# Shaping a minibinder for an Impact N-terminal domain-containing protein

The target is an Impact N-terminal domain-containing protein from Flavobacteriaceae, and the sequence used here may cover just one domain.

Target sequence: MEIEKDTYKTILKPSKEVLFKEKGSKFFGYAFPVSSEEEVKENIENLKKQHHSARHFCYAWQLGKSYEHYRANDDGEPSNSAGMPIYGQLQSFDVTNILVVAVRYFGGTKLGVGGLIQAYKTTAQMALETCKIVKRTIDETFLLKFEYPEMNTVMRIIKDEDLKLVHQKMELNCEFEIAVRKKEAERIFELFENTYKVKISNFQLPNSNTPNP

The site combines loops with neighbouring helices, and the starting design is a 75-residue minibinder placed against it.

Starting binder: MKYDFELDASQFPNLSDEQKDFLQDTDRGVKEYPWLTAADLEEMFERGLDELGNMTPEQREDYLAAARLIVEAMQ

The two are predicted to dock like this:
């Protein structure tokens, strides 16, 4: 009965700026696609240049296709009053590889912790609502090795199974890299394993500085 | 353990409307947001002492008494 998850949701472009006002305070919200903590830092630094007089740059981020890592930060607001509400919206929208920042300008009446949490939650929700959220697959990469007489067979399987051909190297022999959804990976591996004169193996990526699309 | 305390503002007659709203808003927050700790609330109440304007001695007494009840109810 357990659903085998091989997808994740993310955004490909930054949100529009949103503005939430409550009891005289202004909360500017932003969502950014990010793939590393370095990108998180760059986006926050850019916002600090844009909002040079703001006191609070509260944020949360989620990273990883399996949602492996997160952080919530209150940036001078009372503990757990800003970052966690923002992160709660990342969880509610079920998105990863994303940073949400709320920039607050204080004004007017002091909010209690309930009101402050609600303001950061609403600001994050508004920013996320402006985003085009896309669903992507978690893929496994396989390396196919074969000789030219098997090319037509390999290409037919790729076409019939609607597989992604990520990279191809055709010299004396042929080496294809294919990407297969995780939940189909075992079936596809067996299909090629049983294909005459075609060898299939798990692709092992080089160092982590290889660009990722 | 579910937090079921509710602040009875009638027991704190010296509080201004702003002070009551702040305390009740914080009490509601404790009920709704399970990641909050007693230390978080103590921090919030200390900030409120500094930021809710000038309190009379009677207002300060009521404020601290109400804050203590909310923190104690968490424990």
């Amino acid at each position: 009965m357990e659903i085998e998850k091989d997808t994740y949701k993310t955004i490909l472009k930054p949100s529009k700026e949103v503005l939430f006002k409550e009891k005289g305070s202004k909360f500017f919200g932003y969502a950014f696609p990010v793939s590393s903590e370095e990108e998180v830092k760059e986006n926050i630094e850019n916002l600090k240049k844009q909002h040079h007089s703001a006191r609070h740059f509260c944020y949360a981020w989620q990273l990883g296709k399996s949602y492996e890592h997160y952080r919530a930060n209150d940036d001078g607001e009372p503990s757990n009053s800003a970052g966690m509400p923002i992160y709660g919206q990342l969880q509610s929208f079920d998105v990863t590889n994303i940073l949400v920042v709320a920039v607050r300008y204080f004004g007017g009446t002091k909010l209690g912790v309930g009101g402050l949490i609600q303001a950061y939650k609403t600001t994050a929700q508004m920013a996320l609502e402006t985003c085009k959220i896309v669903k992507r697959t978690i893929d496994e990469t396989f390396l196919l090795k074969f000789e030219y007489p098997e090319m037509n067979t390999v290409m037919r399987i790729i076409k019939d199974e609607d597989l992604k051909l990520v990279h191809q190297k055709m010299e004396l022999n042929c080496e294809f890299e294919i990407a297969v959804r995780k939940k189909e990976a075992e079936r596809i591996f067996e299909l090629f394993e049983n294909t005459y004169k075609v060898k299939i193996s798990n692709f092992q990526l080089p160092n982590s500085n290889t660009p990722n699309p | 353990m579910k937090y079921d305390f509710e602040l009875d503002a009638s027991q704190f007659p010296n509080l201004s409307d702003e002070q009551k709203d702040f305390l009740q808003d914080t009490d509601r927050g404790v009920k709704e947001y399970p990641w909050l700790t007693a230390a978080d609330l103590e921090e919030m109440f200390e900030r409120g002492l500094d930021e809710l304007g000038n309190m009379t001695p009677e207002q300060r007494e009521d404020y601290l008494a109400a804050a203590r009840l909310i923190v104690e109810a968490m424990q």

On the target, Pro78, Ser79 and Asn80 lie in a loop leading to helical Met84 and Pro85. Another loop, Lys110 to Gly112, runs into a helix carrying Val113, Gly114, Gly115, Ile117, Gln118 and Lys121. All structures here are computer-generated, and their binding outcomes are predicted rather than measured. Each variant is built on the current lead, the best design so far.

## Helix 1 and the aromatic loop

The variant with glutamine in place of Asp25 is predicted to keep roughly the same affinity. In binder helix 1, the aspartate hydrogen-bonds to the backbone of target Gly112 and Gly115. Glutamine keeps the Gly112 bond but loses the other, along with some packing. A new salt bridge between binder Asp21 and target Lys23 may compensate. The starting design remains the lead.

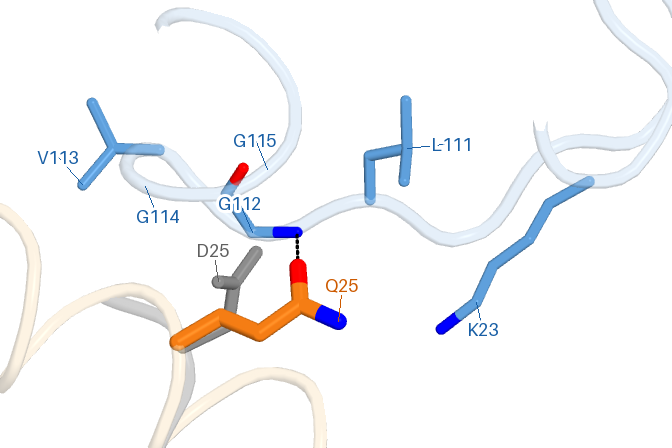
Glutamine in place of Asp25 near target Lys23 and Gly112 to Gly115, with the old side chain gray, the new one orange and target residues blue. These views use one predicted model apiece and draw its polar contacts as dashes; some don't hold up in repeat predictions, and the text doesn't count them.

With lysine in place of Arg28 and valine in place of Trp35, the computed outcome is negative for binding. Binder Arg28 has no lasting target contact, whereas Trp35, in the loop after helix 1, rests against target Asn80, Met84, Pro85 and Ile117. Valine may be too small to cover this largely nonpolar patch, but the variant cannot be placed reliably and neither change is isolated. Both are dropped.

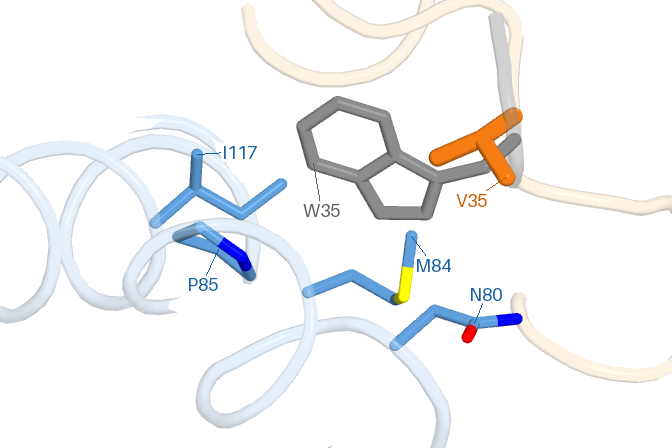
Valine in place of Trp35, with target Asn80, Met84, Pro85 and Ile117.

With histidine in place of Gly29, lysine in place of Tyr33 and tyrosine in place of Asp40, the modelled complex shows impaired binding. In the lead, Gly29 grazes target Val113 and Gly114, Tyr33 hydrogen-bonds to target Gln118, and Asp40 bonds to target Asn80. Crowding or lost bonds could be responsible, though the variant's position is too uncertain to tell. The lead stands.

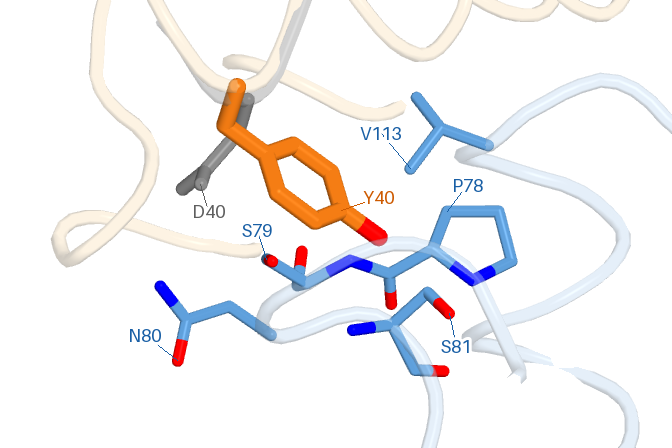
Tyrosine in place of Asp40, overlaid on the earlier pose near target Pro78, Ser79 and Asn80.

The predicted effect of serine in place of Phe22, leucine in place of Tyr33 and phenylalanine in place of Trp35 is negative. Binder Phe22 originally lies against target Leu111 and Gly112, while both loop aromatics meet target Ile117. Shrinking them all plausibly buries less surface, but no dependable arrangement emerges to assign blame. The set is discarded.

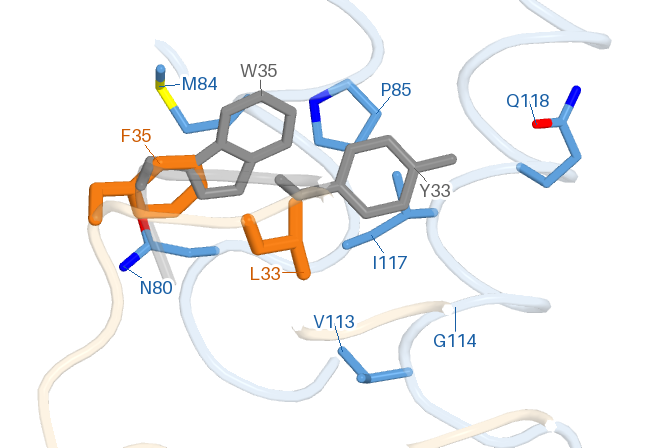
Phenylalanine in place of Trp35 and leucine in place of Tyr33, overlaid on the earlier pose near target Met84, Pro85, Ile117 and Gln118.

## Helices 1 and 2 along the target backbone

For methionine in place of Arg47, the model expects binding to hold. In binder helix 2, arginine leans on target Pro78 and hydrogen-bonds to the backbone of target Gly76. Methionine retains only the proline contact, suggesting that this particular bond contributes little. The change is not adopted.

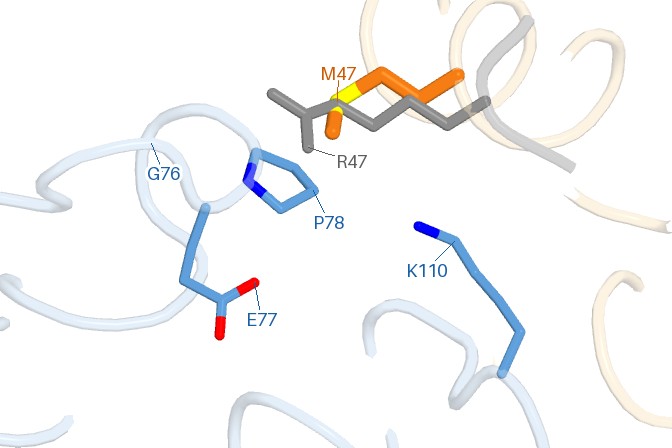
Methionine in place of Arg47, with target Gly76, Glu77 and Pro78.

With alanine in place of Glu18 and asparagine in place of Asp25, the binder is predicted to underperform the current lead. Glu18 only brushes target Thr109 and Lys110. Asp25 sits at the start of a target helix, where exposed backbone NH groups suit a carboxylate. Yet glutamine is tolerated there, so lost charge alone is an incomplete explanation, and there is no trustworthy structure to settle it. Neither change is kept.

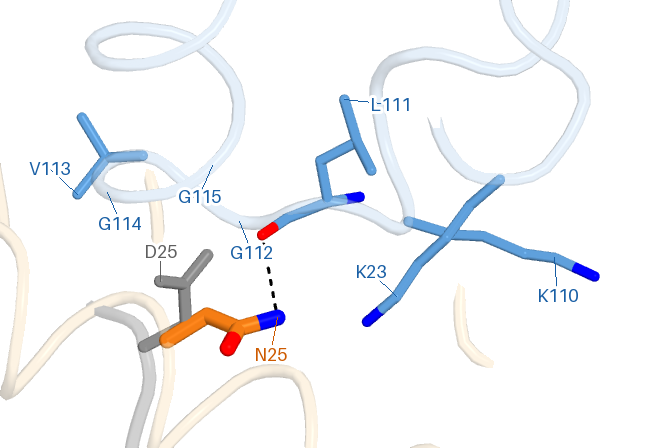
Asparagine in place of Asp25, with target Lys23 and Gly112 to Gly115.

The variant with tryptophan in place of Thr26 and asparagine in place of Asp40 loses predicted affinity. Binder Thr26 fits against target Val113 and bonds to its backbone, while Asp40 meets target Ser79 and Asn80. The indole may be too bulky, although the docking is unresolved and the asparagine may also contribute. Both are set aside.

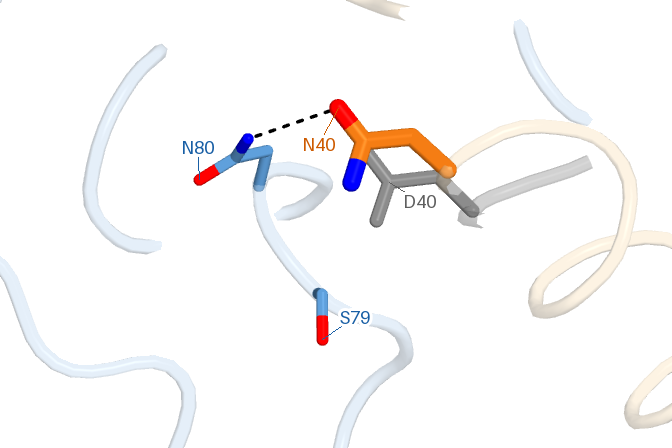
Asparagine in place of Asp40, with target Ser79 and Asn80.

For alanine in place of Thr26, the computed outcome is positive for binding. Alanine gives up threonine's hydrogen bond and only skims target Val113, but binder Asp25 gains a bond to the backbone of target Gly114. A smaller neighbour may let the aspartate settle against the helix end. This variant becomes the current lead.

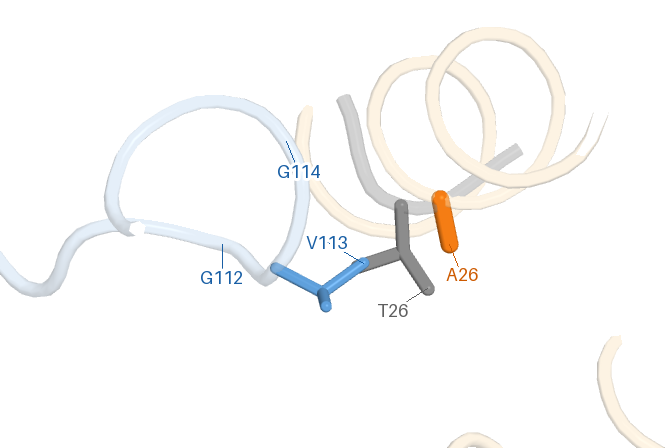
Alanine in place of Thr26, with target Gly112, Val113 and Gly114.

## The aromatic loop and helix 2

With phenylalanine in place of Trp35 and asparagine in place of Met44, the modelled complex shows improved binding. Phenylalanine covers the same patch as tryptophan, without the bond to the backbone of target Asn80. Asn44 loses methionine's contact with target Pro78 but stays against Val113 and adds a bond to its backbone. Binder Arg47 also switches its backbone bond from target Gly76 to Leu111. Better polar pairing may explain the gain, though neither change can be credited alone. Both join Ala26 in the lead.

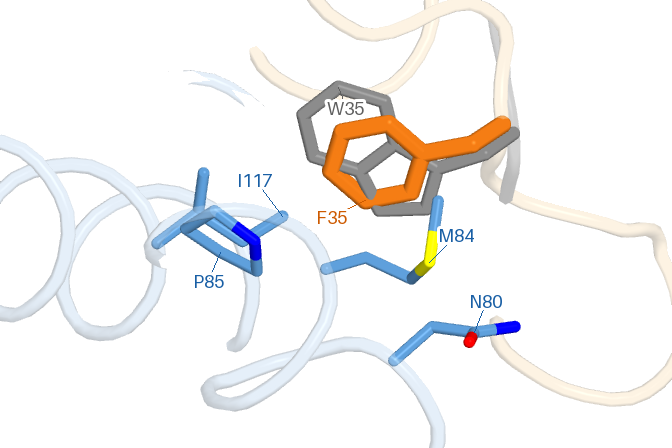
Phenylalanine in place of Trp35, with target Asn80, Met84, Pro85 and Ile117.

The predicted effect of methionine in place of Tyr33 on binding is strongly negative. Methionine still touches target Ile117 and reaches Pro85 and Lys121, but the hydrogen bond to Gln118 disappears. Binder Phe35 also loses contact with target Ile117, and Asp25 loses a backbone bond to target Val113. Tyrosine's rigid ring and hydroxyl seem to help position the wider interface, and it stays.

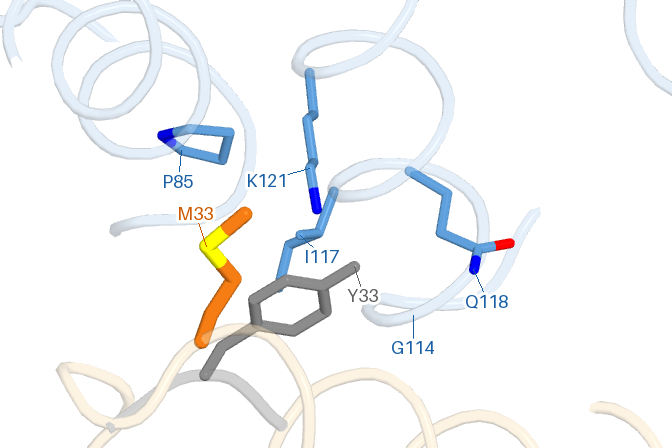
Methionine in place of Tyr33, with target Pro85, Ile117, Gln118 and Lys121.

For asparagine in place of Asp40 and tyrosine in place of Leu52, the model expects binding to fall. Neither residue at binder position 52 now holds a target contact. Asn40 still bonds to target Asn80 and adds a bond to the Ser79 backbone, but both it and binder Glu43 lose their packing against that serine. Both variants containing Asn40 fare worse, hinting at a preference for aspartate, though neither isolates it. The lead is unchanged.

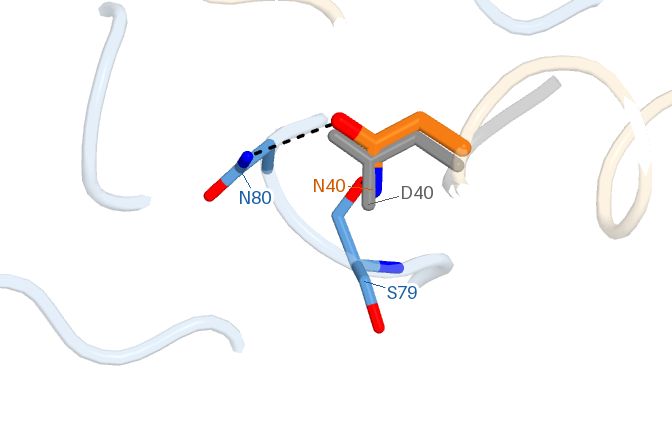
Asparagine in place of Asp40, beside target Ser79 and Asn80.

With glutamine in place of Glu43 and lysine in place of Arg47, the binder is predicted to underperform the current lead by a wide margin. Gln43 keeps a bond to the backbone of target Ser79 but loses the bond to its side chain and the contact with Pro78. Lys47 bonds to target Gly76 instead of Leu111. The original pair may brace the two target loops together, and it is retained.

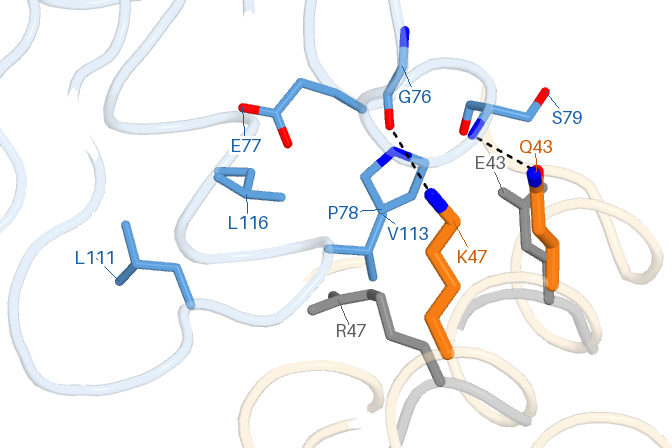
Lysine in place of Arg47 and glutamine in place of Glu43, with target Gly76, Pro78, Ser79 and Leu111.

## Around the binding face

The variant with arginine in place of Met1 and glutamate in place of Gln24 gains predicted affinity. These binder positions, at the N terminus and in helix 1, have no persistent target contact before or after, so contacts do not explain the gain. Both changes are carried forward.

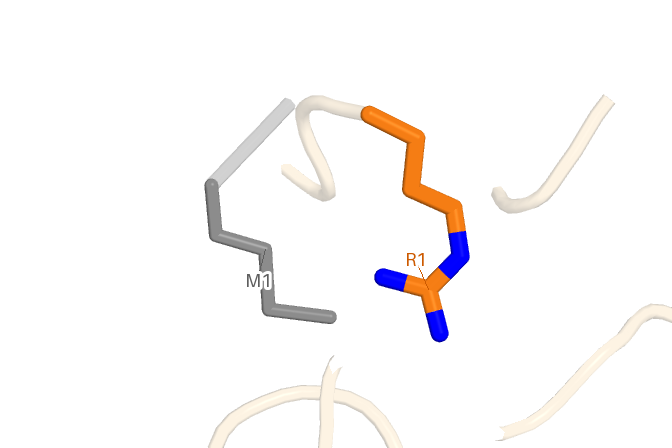
Arginine in place of Met1, with the old binder overlaid on the new pose and no target residue close enough to draw.

With glutamine in place of Asp27, the computed outcome is essentially flat for binding. Neither side chain at this helix 1 position steadily engages the target, which fits the lack of effect. The lead keeps aspartate.

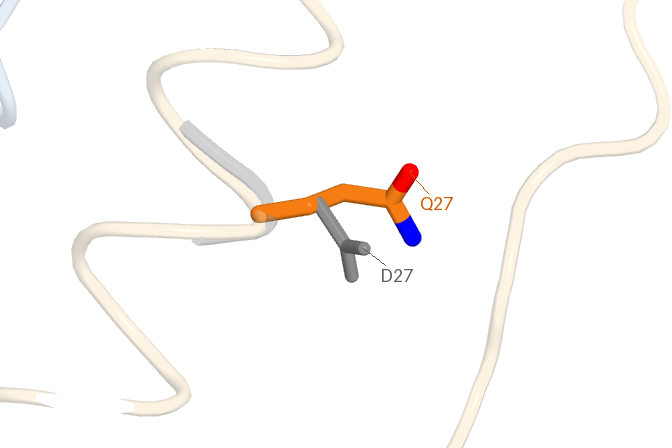
Glutamine in place of Asp27, with no target residue near enough to show.

With leucine in place of Ala9, glutamate in place of Pro57 and alanine in place of Met74, the modelled complex shows improved binding. Binder position 9 lies in a loop and the others in helix 3, all without sustained target contact before or after. Binder Tyr33 gains a contact with target Lys121, so an indirect adjustment is possible, but its cause is unclear. All three changes are kept.

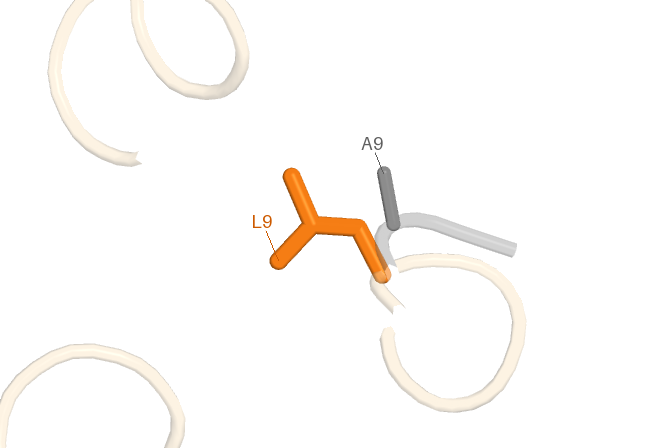
Leucine in place of Ala9, with no target residue within drawing range.

## The whole interface

The overall best design carries Arg1, Leu9, Glu24, Ala26, Phe35, Asn44, Glu57 and Ala74. Its interface is modelled with confidence, and its predicted binding is far better than the starting design's.

Final binder: RKYDFELDLSQFPNLSDEQKDFLEDADRGVKEYPFLTAADLEENFERGLDELGNMTEEQREDYLAAARLIVEAAQ

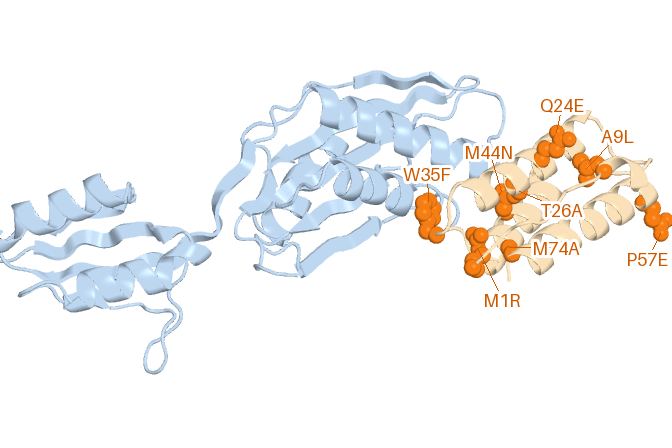
The final complex, with the target pale blue, the binder pale orange and side chains that differ from the start as orange spheres.

In binder helix 1, the predictions favor a hydrogen-bonding residue at 25, aspartate or glutamine, facing the target backbone from Gly112 to Gly115. A small alanine suits position 26, while Phe22 rests on target Gly112. In the binder loop, they favor Tyr33 reaching target Gln118, with an aromatic ring at 35 and Leu36 covering the nonpolar surface around target Ile117. Along helix 2, they favor acidic Asp40 and Glu43 at target Ser79 and Asn80, with Asn44 and Arg47 bonding to the backbone of target Val113 and Leu111.

The clearest things to avoid are methionine at binder position 33 and the pairing of Gln43 with Lys47. Bulk at 26 or 29, valine at 35 and replacement of Asp40 are also suspect, although that evidence comes only from combined changes.